Client: The target is a DUF2019 domain-containing protein from Zopfia rhizophila.
Target sequence: MATKYQRMHLFEQYMKNVYDFAKADLREKQRLYNMNEGLRSDYMILLRCESFDDGIMALYKQMSSSGRKDMLKYMRPSDLSLLIVSLTERHSQERVIDFAHGCLDKDDYAEFVQYIESDGLRRLALDKADDKEFILHWKP
Starting binder sequence: MTLEELVKYGYELIKEALQKGPSEDEKRVIEAFRKALEEAAKTGDKELVRETIQKFIIFRSLPN

This is the structural model for those sequences.
């Protein structure tokens, strides 16, 4: 685990990158986007993880119950789809889909379903949906 | 989540963090988040705001 000082420093670098990105012209935005991808990778390395999926699960395991709920509620649906795959290694698919369905609003859930790569898991997520037609015709 | 809902939540996180009596170093970190959140919100890019909030949630959830 990185020291508290190292984590604070990395976080400040992330926030500076966001600040600069928001104010930048299009050419500079591309450079800062590439830099942000590098910072994301460095964060996973600090957690000694081999992949983004493993890094997300490692962070999730370290979080308090309150932190876990916040993470899932405000997480991008594309990132959540990766976490869900990792969770199905330890929990039933049905329980994991019920959990995701309970955390996401209708639009976020529809987007989440589109990111599920496993056909079986995606069908289960679709079956859980309150409005299957909305998901089948969902557009970003 | 709408952009407005996400931004409101981000400011609530800042308020909660300041109420916990942060150290001077922690205040600097919170201020960095505040500045980033404000600028991200001005862009109208909802996913940028989500990512910013996510990073702060992860940071505050790690042990001291």
């Amino acid at each position: 685990m990185a020291t508290k000082y190292q984590r604070m420093h990395l976080f400040e670098q992330y926030m500076k990158n966001v600040y600069d990105f928001a104010k930048a012209d299009l050419r500079e935005k591309q450079r800062l986007y590439n830099m942000n991808e590098g910072l994301r990778s460095d964060y996973m390395i600090l957690l000694r993880c081999e992949s983004f999926d493993d890094g997300i699960m490692a962070l999730y395991k370290q979080m308090s119950s309150s932190g876990r709920k916040d993470m899932l509620k405000y997480m991008r649906p594309s990132d959540l789809s990766l976490l869900i795959v990792s969770l199905t290694e330890r929990h039933s698919q049905e329980r994991v889909i019920d959990f995701a369905h309970g955390c996401l609003d209708k639009d976020d859930y529809a987007e989440f379903v589109q990111y599920i790569e496993s056909d079986g898991l995606r069908r289960l997520a679709l079956d859980k949906a309150d409005d299957k037609e909305f998901i089948l015709h969902w557009k970003p | 989540m709408t952009l407005e809902e996400l931004v409101k939540y981000g400011y609530e996180l800042i308020k909660e963090a300041l109420q916990k009596g942060p150290s001077e170093d922690e205040k600097r970190v919170i201020e960095a988040f505040r500045k980033a959140l404000e600028e991200a919100a001005k862009t109208g890019d909802k996913e940028l705001v989500r990512e910013t909030i996510q990073k702060f949630i992860i940071f505050r959830s790690l042990p001291n």
Nothing here is measured: the structures are predicted, and the effect of each mutation is inferred from how a structure prediction model scores the interface. The first step is E39R, in the middle of the binder's second helix. What does reversing that charge do?

Consultant: The modelled interface deteriorates badly, so the starting design remains the parent. In the parent, the binder's E39 lies against the target's Y19 and K23. With R39 the prediction no longer places the binder reliably, so there are no new contacts to read. A likely reason is charge: glutamate suits a neighbour like the target's K23, while arginine brings a second positive charge towards it.

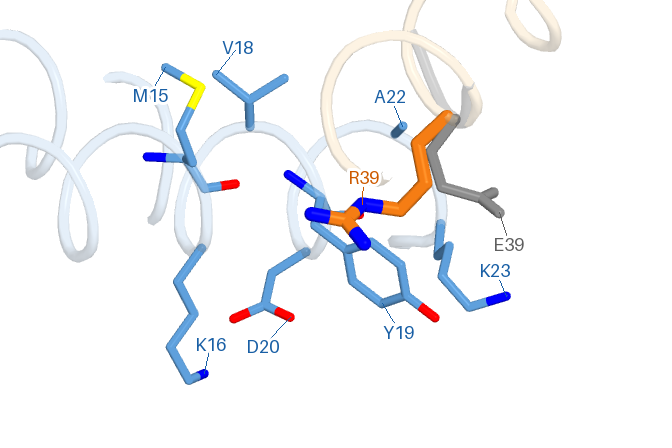
E39R in close-up, with the old side chain in gray, the new one in orange and target residues including Y19 and K23 in blue. In every panel, a dashed line is a polar contact in that particular model; the discussion ignores those that don't recur across predictions.

Client: The next step combines two mutations, M1P at the binder's first residue and A32L in its second helix. How does the pair do?

Consultant: It is a poorer predicted binder than the parent, which stays in place. The binder's M1 rests on the target's Y74 and its backbone hydrogen-bonds to D105, while A32 sits against the target's M15. Neither replacement has a dependable modelled position. Proline offers a shorter, stiffer side chain than methionine, and leucine is bulkier than alanine, so either could plausibly disturb the fit. This step cannot say which one does.

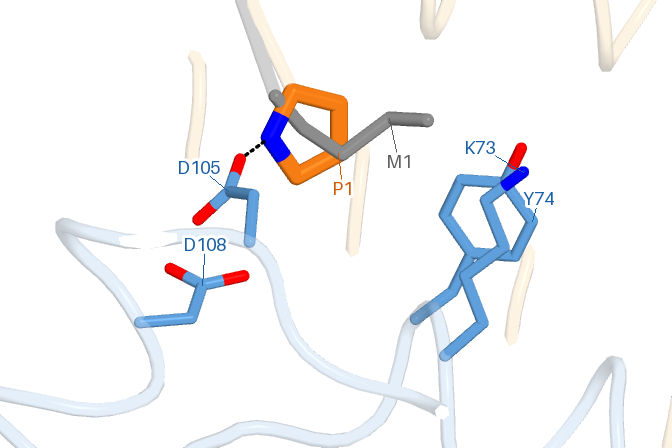
M1P in close-up, with the target's K73, Y74, D105 and D108.

Client: Then A32L comes alone, on the same parent. Does the larger side chain help or hurt by itself?

Consultant: By itself it scores below the parent, so it isn't carried forward. A32 is a small residue facing the target's M15, and the variant's placement is again too uncertain to show what L32 touches. The inference is one of size: leucine is just as nonpolar as alanine but needs more room, and this spot may not have it. A32L is therefore enough to cause a loss, though M1P could still add to it in the pair.

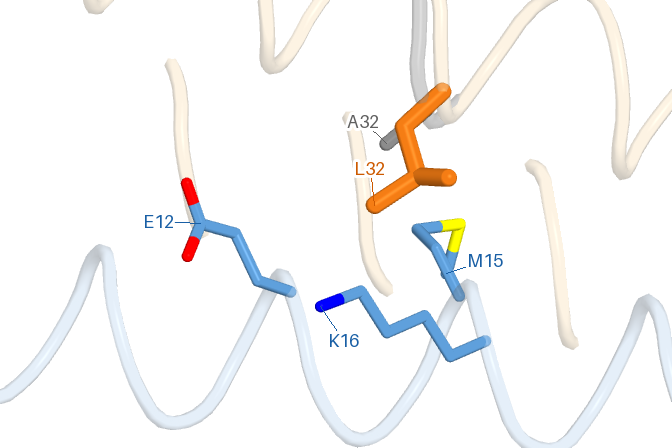
A32L in close-up, with the target's E12, M15 and K16.

Client: One helical turn further along is A36. What happens with A36M?

Consultant: It is expected to be a much weaker binder, and the parent is kept. A36 nestles against the target's M15 and V18, both nonpolar. Methionine matches them in polarity, so polarity is unlikely to be the trouble. Its length is the better suspect: a long side chain may hold the two helices apart where alanine lets them come close. The model doesn't settle on a pose for M36, so this remains an inference.

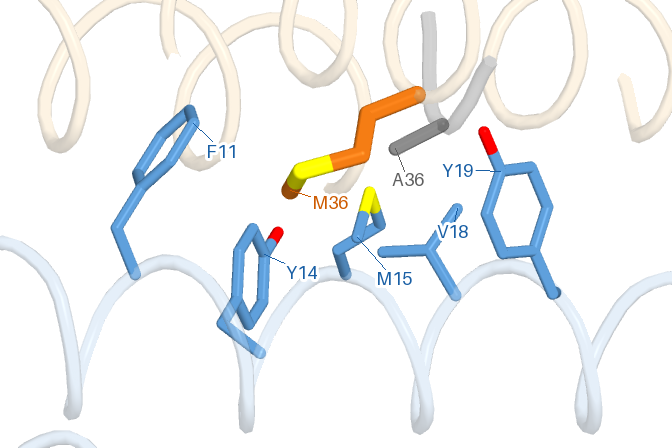
A36M in close-up, with target residues including M15 and V18.

Client: L62F is next, in the loop near the binder's C-terminus. Does an aromatic ring suit that place?

Consultant: The predictions say no, by a wide margin: L62F scores far below the parent, which carries on unchanged. L62 lies against the target's R7 and L59. Phenylalanine is also nonpolar, but larger and rigid, and may be too big for the space. The variant isn't confidently docked, so where the ring would go is unknown.

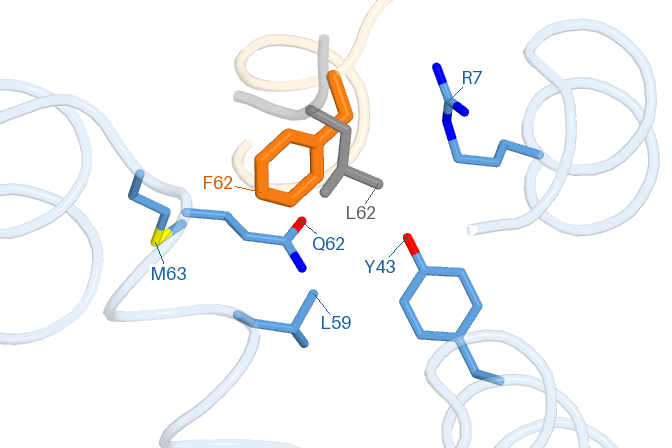
L62F laid onto the earlier design's pose, with target residues including R7, Y43 and L59.

Client: And L48R, near the start of the binder's third helix?

Consultant: This too is a far poorer predicted binder, and the parent stands. L48 sits against the target's V18 and F21, a purely nonpolar pair. Arginine puts a positive charge there, and neither neighbour can balance it. That mismatch probably explains the drop, although the model gives no trustworthy view of R48 itself.

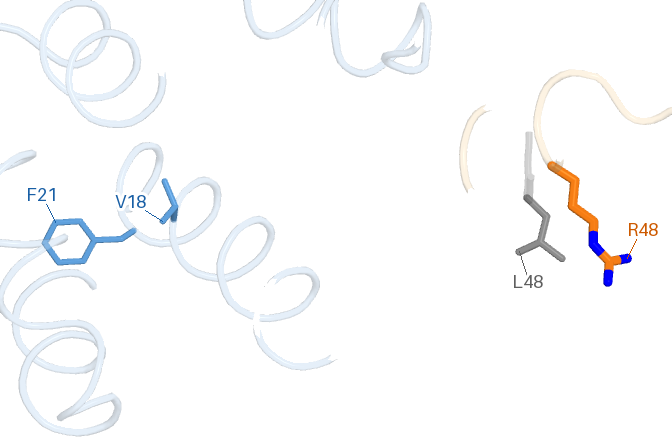
L48R in close-up, with the target's V18 and F21.

Client: The following step has two mutations: Y9R in the first helix and S61A at the end of the third. What is the result?

Consultant: The modelled interface improves, and the double mutant becomes the new parent. Y9 already hydrogen-bonds to the target's D70 and lies on Y74. R9 keeps its place on Y74, adds a hydrogen bond to it, and forms a salt bridge with D70. A positive side chain suits that acidic neighbour, which may account for some of the gain. At the other site, S61 loses its contact with the target's M63, and A61 only grazes Q62. The mutations arrive together, so their shares can't be separated.

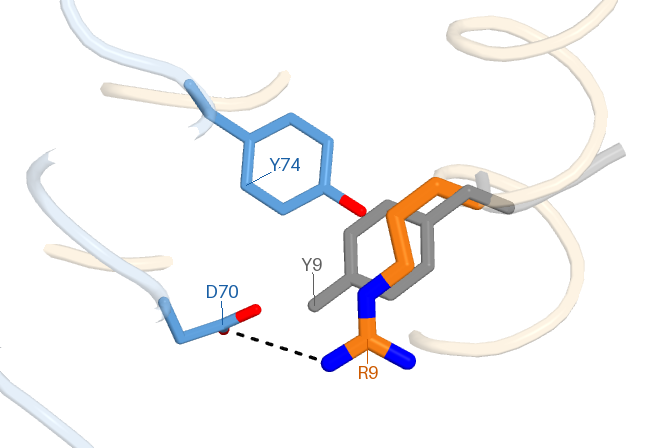
Y9R in close-up, with the target's D70 and Y74.

Client: On that parent, K35L and A40W are made together in the second helix. How do they fare?

Consultant: The pair is predicted to bind far less well, so it is dropped. K35 lies along the target's Y19, and A40 makes only slight contact with V18 and A22. Tryptophan is the largest side chain and replaces one of the smallest, so crowding is a reasonable suspicion. But K35L changes charge and shape at the same time, and with no reliable pose for either new residue, the step can't assign the blame.

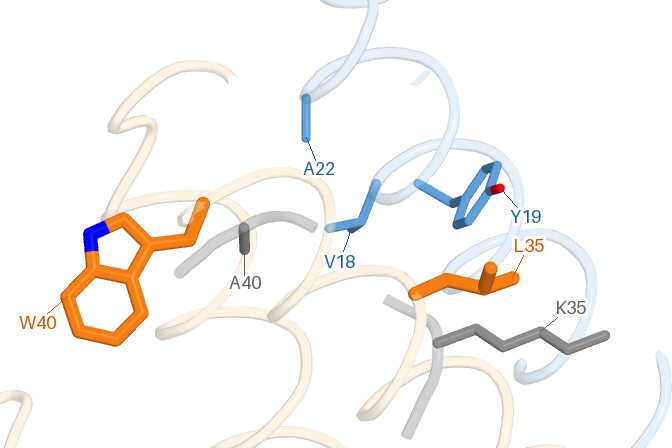
K35L and A40W laid onto the earlier design's pose, with the target's V18, Y19 and A22.

Client: What about R50N with F56L, both in the third helix?

Consultant: The modelled interface deteriorates sharply, and the parent holds. R50 reaches the target's Y74 and R76 and forms a salt bridge with D108. Asparagine is shorter and uncharged, so it cannot replace that salt bridge. F56 meets the target's F11, and leucine gives up the aromatic ring there. Either loss could matter. The variant has no dependable placement, and the two are never tested apart.

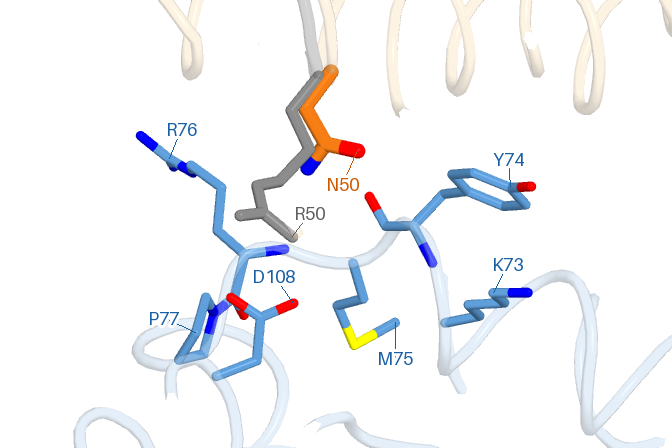
R50N laid onto the earlier design's pose, with target residues including Y74, R76 and D108.

Client: K55M swaps a charged residue for a nonpolar one in the third helix. Which way does it go?

Consultant: Upwards: K55M is a better predicted binder and becomes the parent. K55 touches the target's Y14 but sits near R40, which is also positive. M55 instead lies among F11, Y14, M15 and Y43. Removing a charge from a largely nonpolar, aromatic patch is the likely benefit. Nearby, the binder's E51 trades a salt bridge with the target's R40 for one with R76, and I58 gains contact with M44. This is a single mutation, so the gain belongs to K55M.

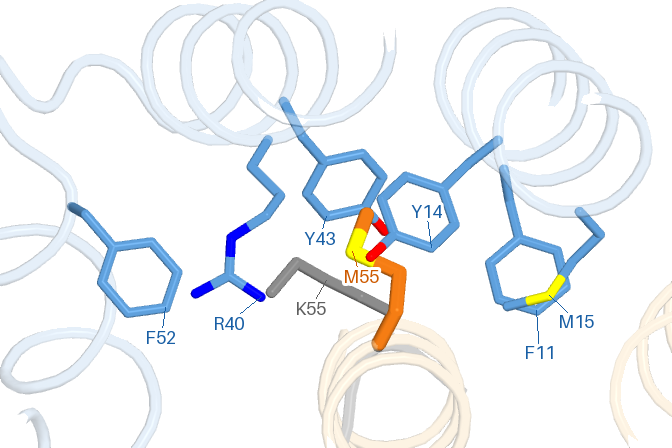
K55M in close-up, with target residues including F11, Y14, M15 and Y43.

Client: K46R keeps the charge, at the start of the third helix. Does it change anything?

Consultant: Its score is level with the parent's, so it is not adopted. K46 has no lasting contact with the target, whereas R46 forms a salt bridge with D108. An extra contact thus brings no predicted benefit. One possible reason is that the binder's R50 already pairs with D108, leaving the new bridge largely redundant.

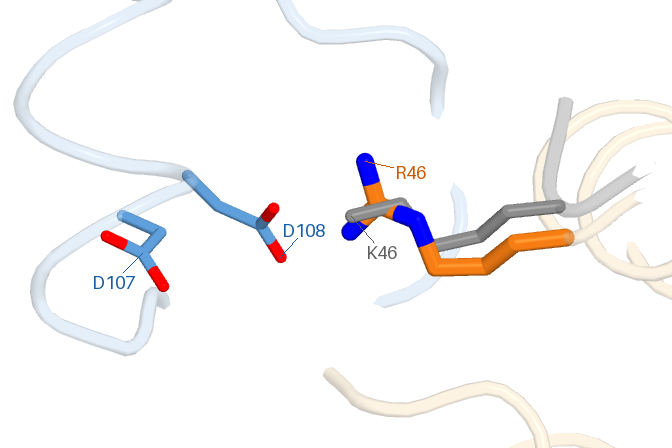
K46R in close-up, with the target's D107 and D108.

Client: E26Q removes a negative charge from the second helix. What is the effect?

Consultant: Practically none: it is expected to bind about as well as the parent, which remains. E26 lies by the target's K4 and M8 and forms a salt bridge with K4. Q26 is uncharged and loses lasting contact with the target. The neighbouring D25 of the binder then forms a salt bridge with K4 instead, which may be why the loss costs so little.

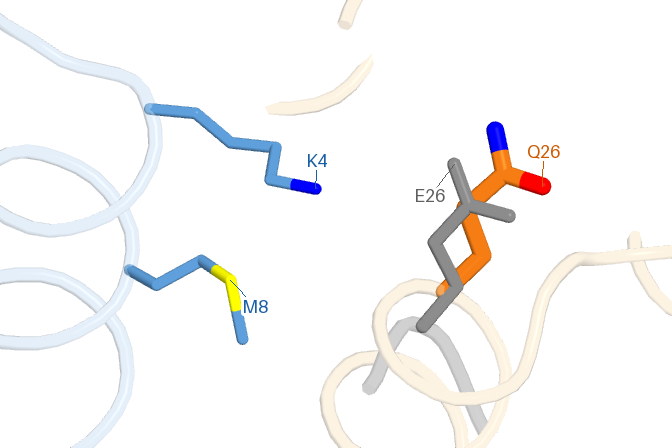
E26Q in close-up, with the target's K4 and M8.

Client: The C-terminal loop comes up again, with L62T. How does a small polar residue do there?

Consultant: It scores far above the parent and takes its place. L62 lies against the target's R7, Y43, L47 and L59. T62 stays with R7 and L47, gives up L59, and gains a hydrogen bond to Y43. Threonine is smaller than leucine and carries a hydroxyl, which seems to suit a site beside a tyrosine. The binder's Q54 also gains hydrogen bonds, to D79 and to the backbone of R76, and touches M75. The mutation is isolated, but how much each of these contacts contributes is not.

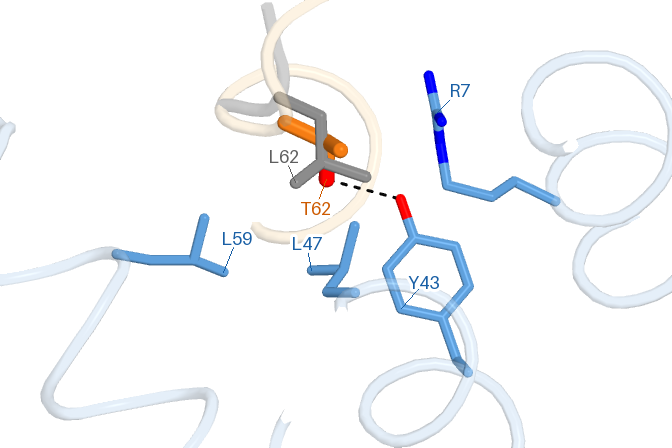
L62T in close-up, with the target's R7, Y43, L47 and L59.

Client: Threonine also appears in F59T, late in the third helix. What does it do at that position?

Consultant: Here the result is a poorer predicted binder, and the parent is retained. F59 spreads over the target's R7, M8, F11 and Y43, and T59 keeps only F11. The simplest inference is lost surface: threonine is too small to cover what the phenylalanine ring covers. Q54 also loses its bond to the backbone of the target's R76.

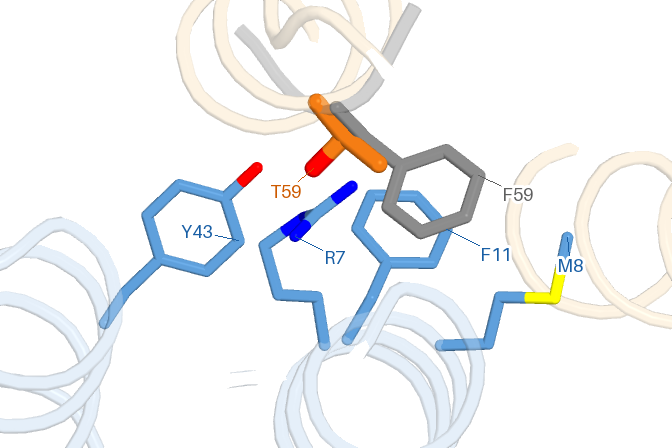
F59T in close-up, with the target's R7, M8, F11 and Y43.

Client: Next come R28V in the second helix and L48I in the third, together. What do they do?

Consultant: They leave the prediction about where it was, and the parent continues. R28 forms a salt bridge with the target's E12, and V28 hardly reaches it. I48 keeps L48's contacts with V18 and F21, as expected when one nonpolar side chain replaces another of equal size. Losing the E12 bridge therefore shows no net cost here, though a small effect from one mutation could hide one from the other.

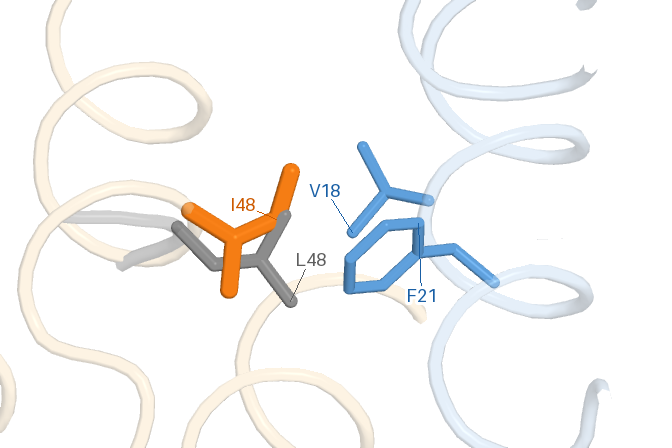
L48I in close-up, with the target's V18 and F21.

Client: And A36L with N64L, the second at the binder's last residue?

Consultant: The double mutant is a far weaker predicted binder, so it goes no further. A36 again sits against the target's M15 and V18, and N64 has only slight contact with K4 and R7. The model finds no stable arrangement for the variant. Leucine's bulk at position 36 is a plausible cause, in keeping with A36M, but N64L isn't tested separately and may contribute.

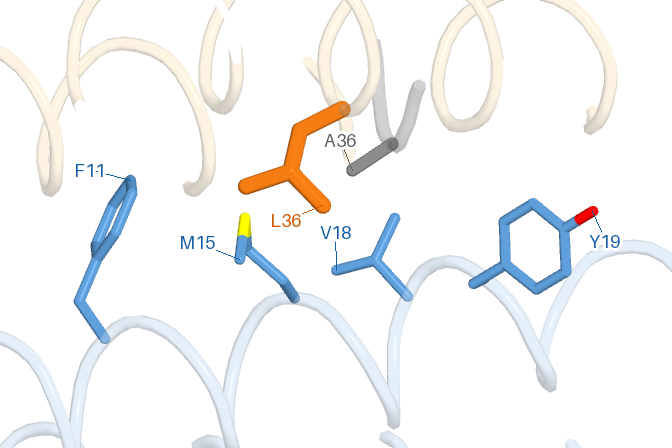
A36L in close-up, with target residues including M15 and V18.

Client: M1P now comes by itself, on the current parent. Does the first residue matter?

Consultant: It appears to: M1P scores below the parent and is not kept. M1 lies on the target's K73 and Y74, and its backbone hydrogen-bonds to D105 and D108. P1 retains only the contact with K73. Losing both the backbone bonds and the methionine's reach over Y74 fits the decline, even though the binder's R50 gains a bond to the backbone of M75.

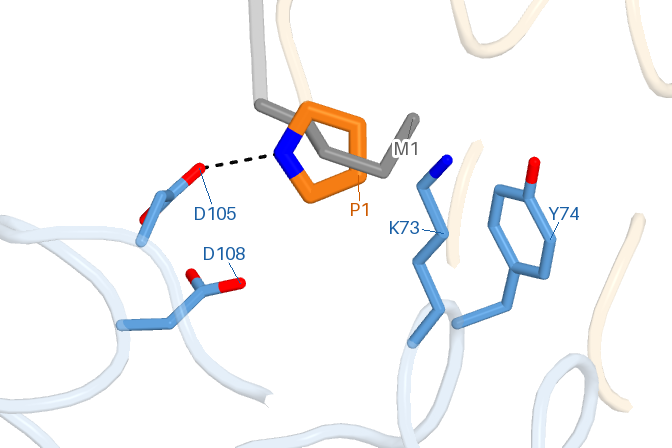
M1P in close-up on the later design, with the target's K73, Y74, D105 and D108.

Client: The next pair is M55Y and I58L, both in the third helix. What do the predictions give?

Consultant: A much poorer predicted binder, so the parent survives. Y55 touches the same target residues as M55: F11, Y14, M15 and Y43. I58 sits among Y43, M44, F52 and I56, but L58 turns up against L59 and M71 instead. The visible disruption is thus at 58, where a differently branched side chain may not fill the same pocket. That is only a hint, since tyrosine's bulk and hydroxyl could also do harm that the contact pattern doesn't show.

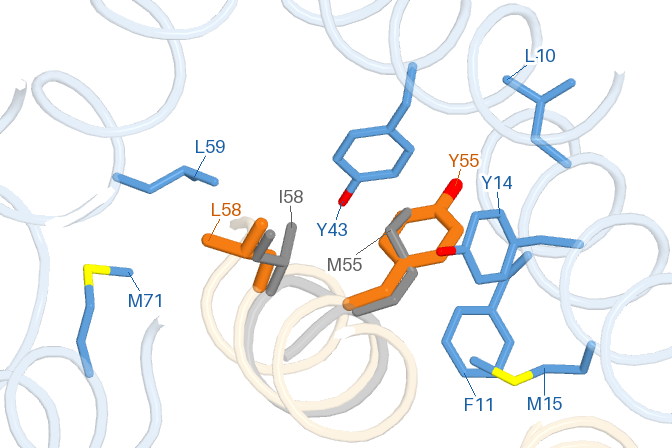
M55Y and I58L in close-up, with target residues including F11, Y14, Y43, L59 and M71.

Client: K35L returns, now with L48M. Where does that pair end up?

Consultant: Level with the parent, which therefore stays. L35 still lies along the target's Y19, and M48 still meets V18 and F21. Position 48 seems to accept different nonpolar shapes. K35L causes no visible harm in this setting, which shifts some suspicion for the earlier K35L and A40W failure onto A40W, though the parent has changed since then.

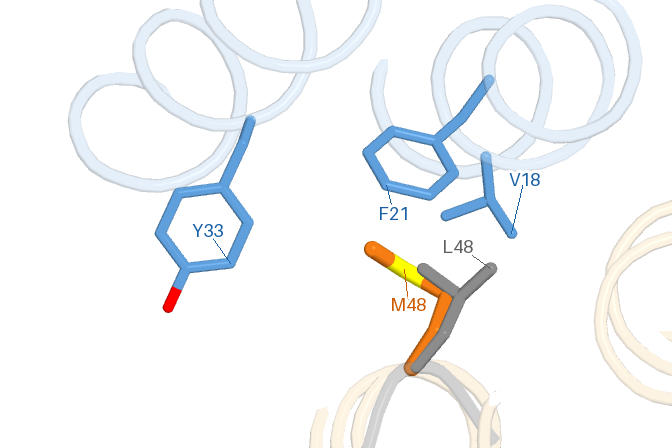
L48M in close-up, with the target's V18, F21 and Y33.

Client: So which design is the overall best?

Consultant: The one carrying Y9R, S61A, K55M and L62T. It is predicted to be a far stronger binder than the starting design, and its modelled interface is confident. Whether it binds in reality is unknown.
Best design sequence: MTLEELVKRGYELIKEALQKGPSEDEKRVIEAFRKALEEAAKTGDKELVRETIQMFIIFRATPN

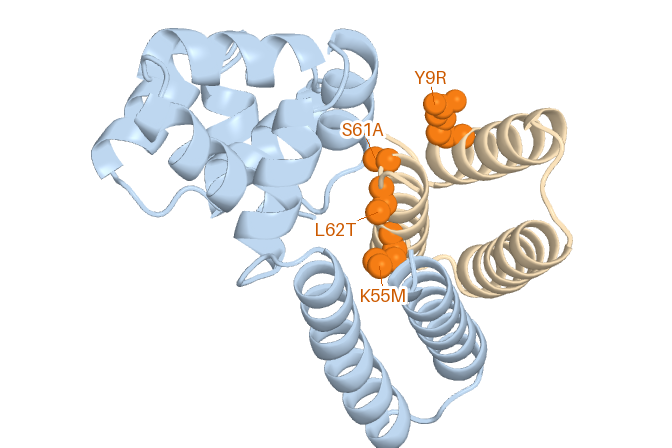
The whole final complex, with the target in pale blue, the binder in pale orange and the side chains that differ from the start as orange spheres.

Client: What does this target want from a binder, then?

Consultant: The predictions favor a close-fitting nonpolar core with well-placed charges around it. The second helix should keep small residues at 32 and 36, beside the target's M15 and V18. Larger side chains lose at both, although one of the two tests at 36 includes N64L.

In the third helix, position 48 needs a nonpolar side chain against V18 and F21: leucine, isoleucine and methionine all seem acceptable, while arginine does not. Position 55 favors methionine over lysine among F11, Y14, M15 and Y43. Position 59 favors a broad phenylalanine over threonine. I58 is worth keeping, but the evidence against leucine there is tied to M55Y.

At the edges, charge should complement the target. Glutamate at 39 suits K23, and arginine there does not. Arginine at 9 can pair with D70, though its benefit is not separated from S61A. R50 pairs with D108 and is best kept, with the caveat that it is only tested alongside F56L. Not every salt bridge pays: gaining one at 46 or losing one at 26 makes no predicted difference.

At the chain ends, methionine is favored over proline at position 1. Position 62 wants something small and polar that can hydrogen-bond to Y43, as threonine does; leucine is less favorable, and phenylalanine much worse. The main things to avoid are extra bulk where the helices meet closely, positive charge facing K23 or the V18 and F21 patch, and small replacements where a broad ring covers the target.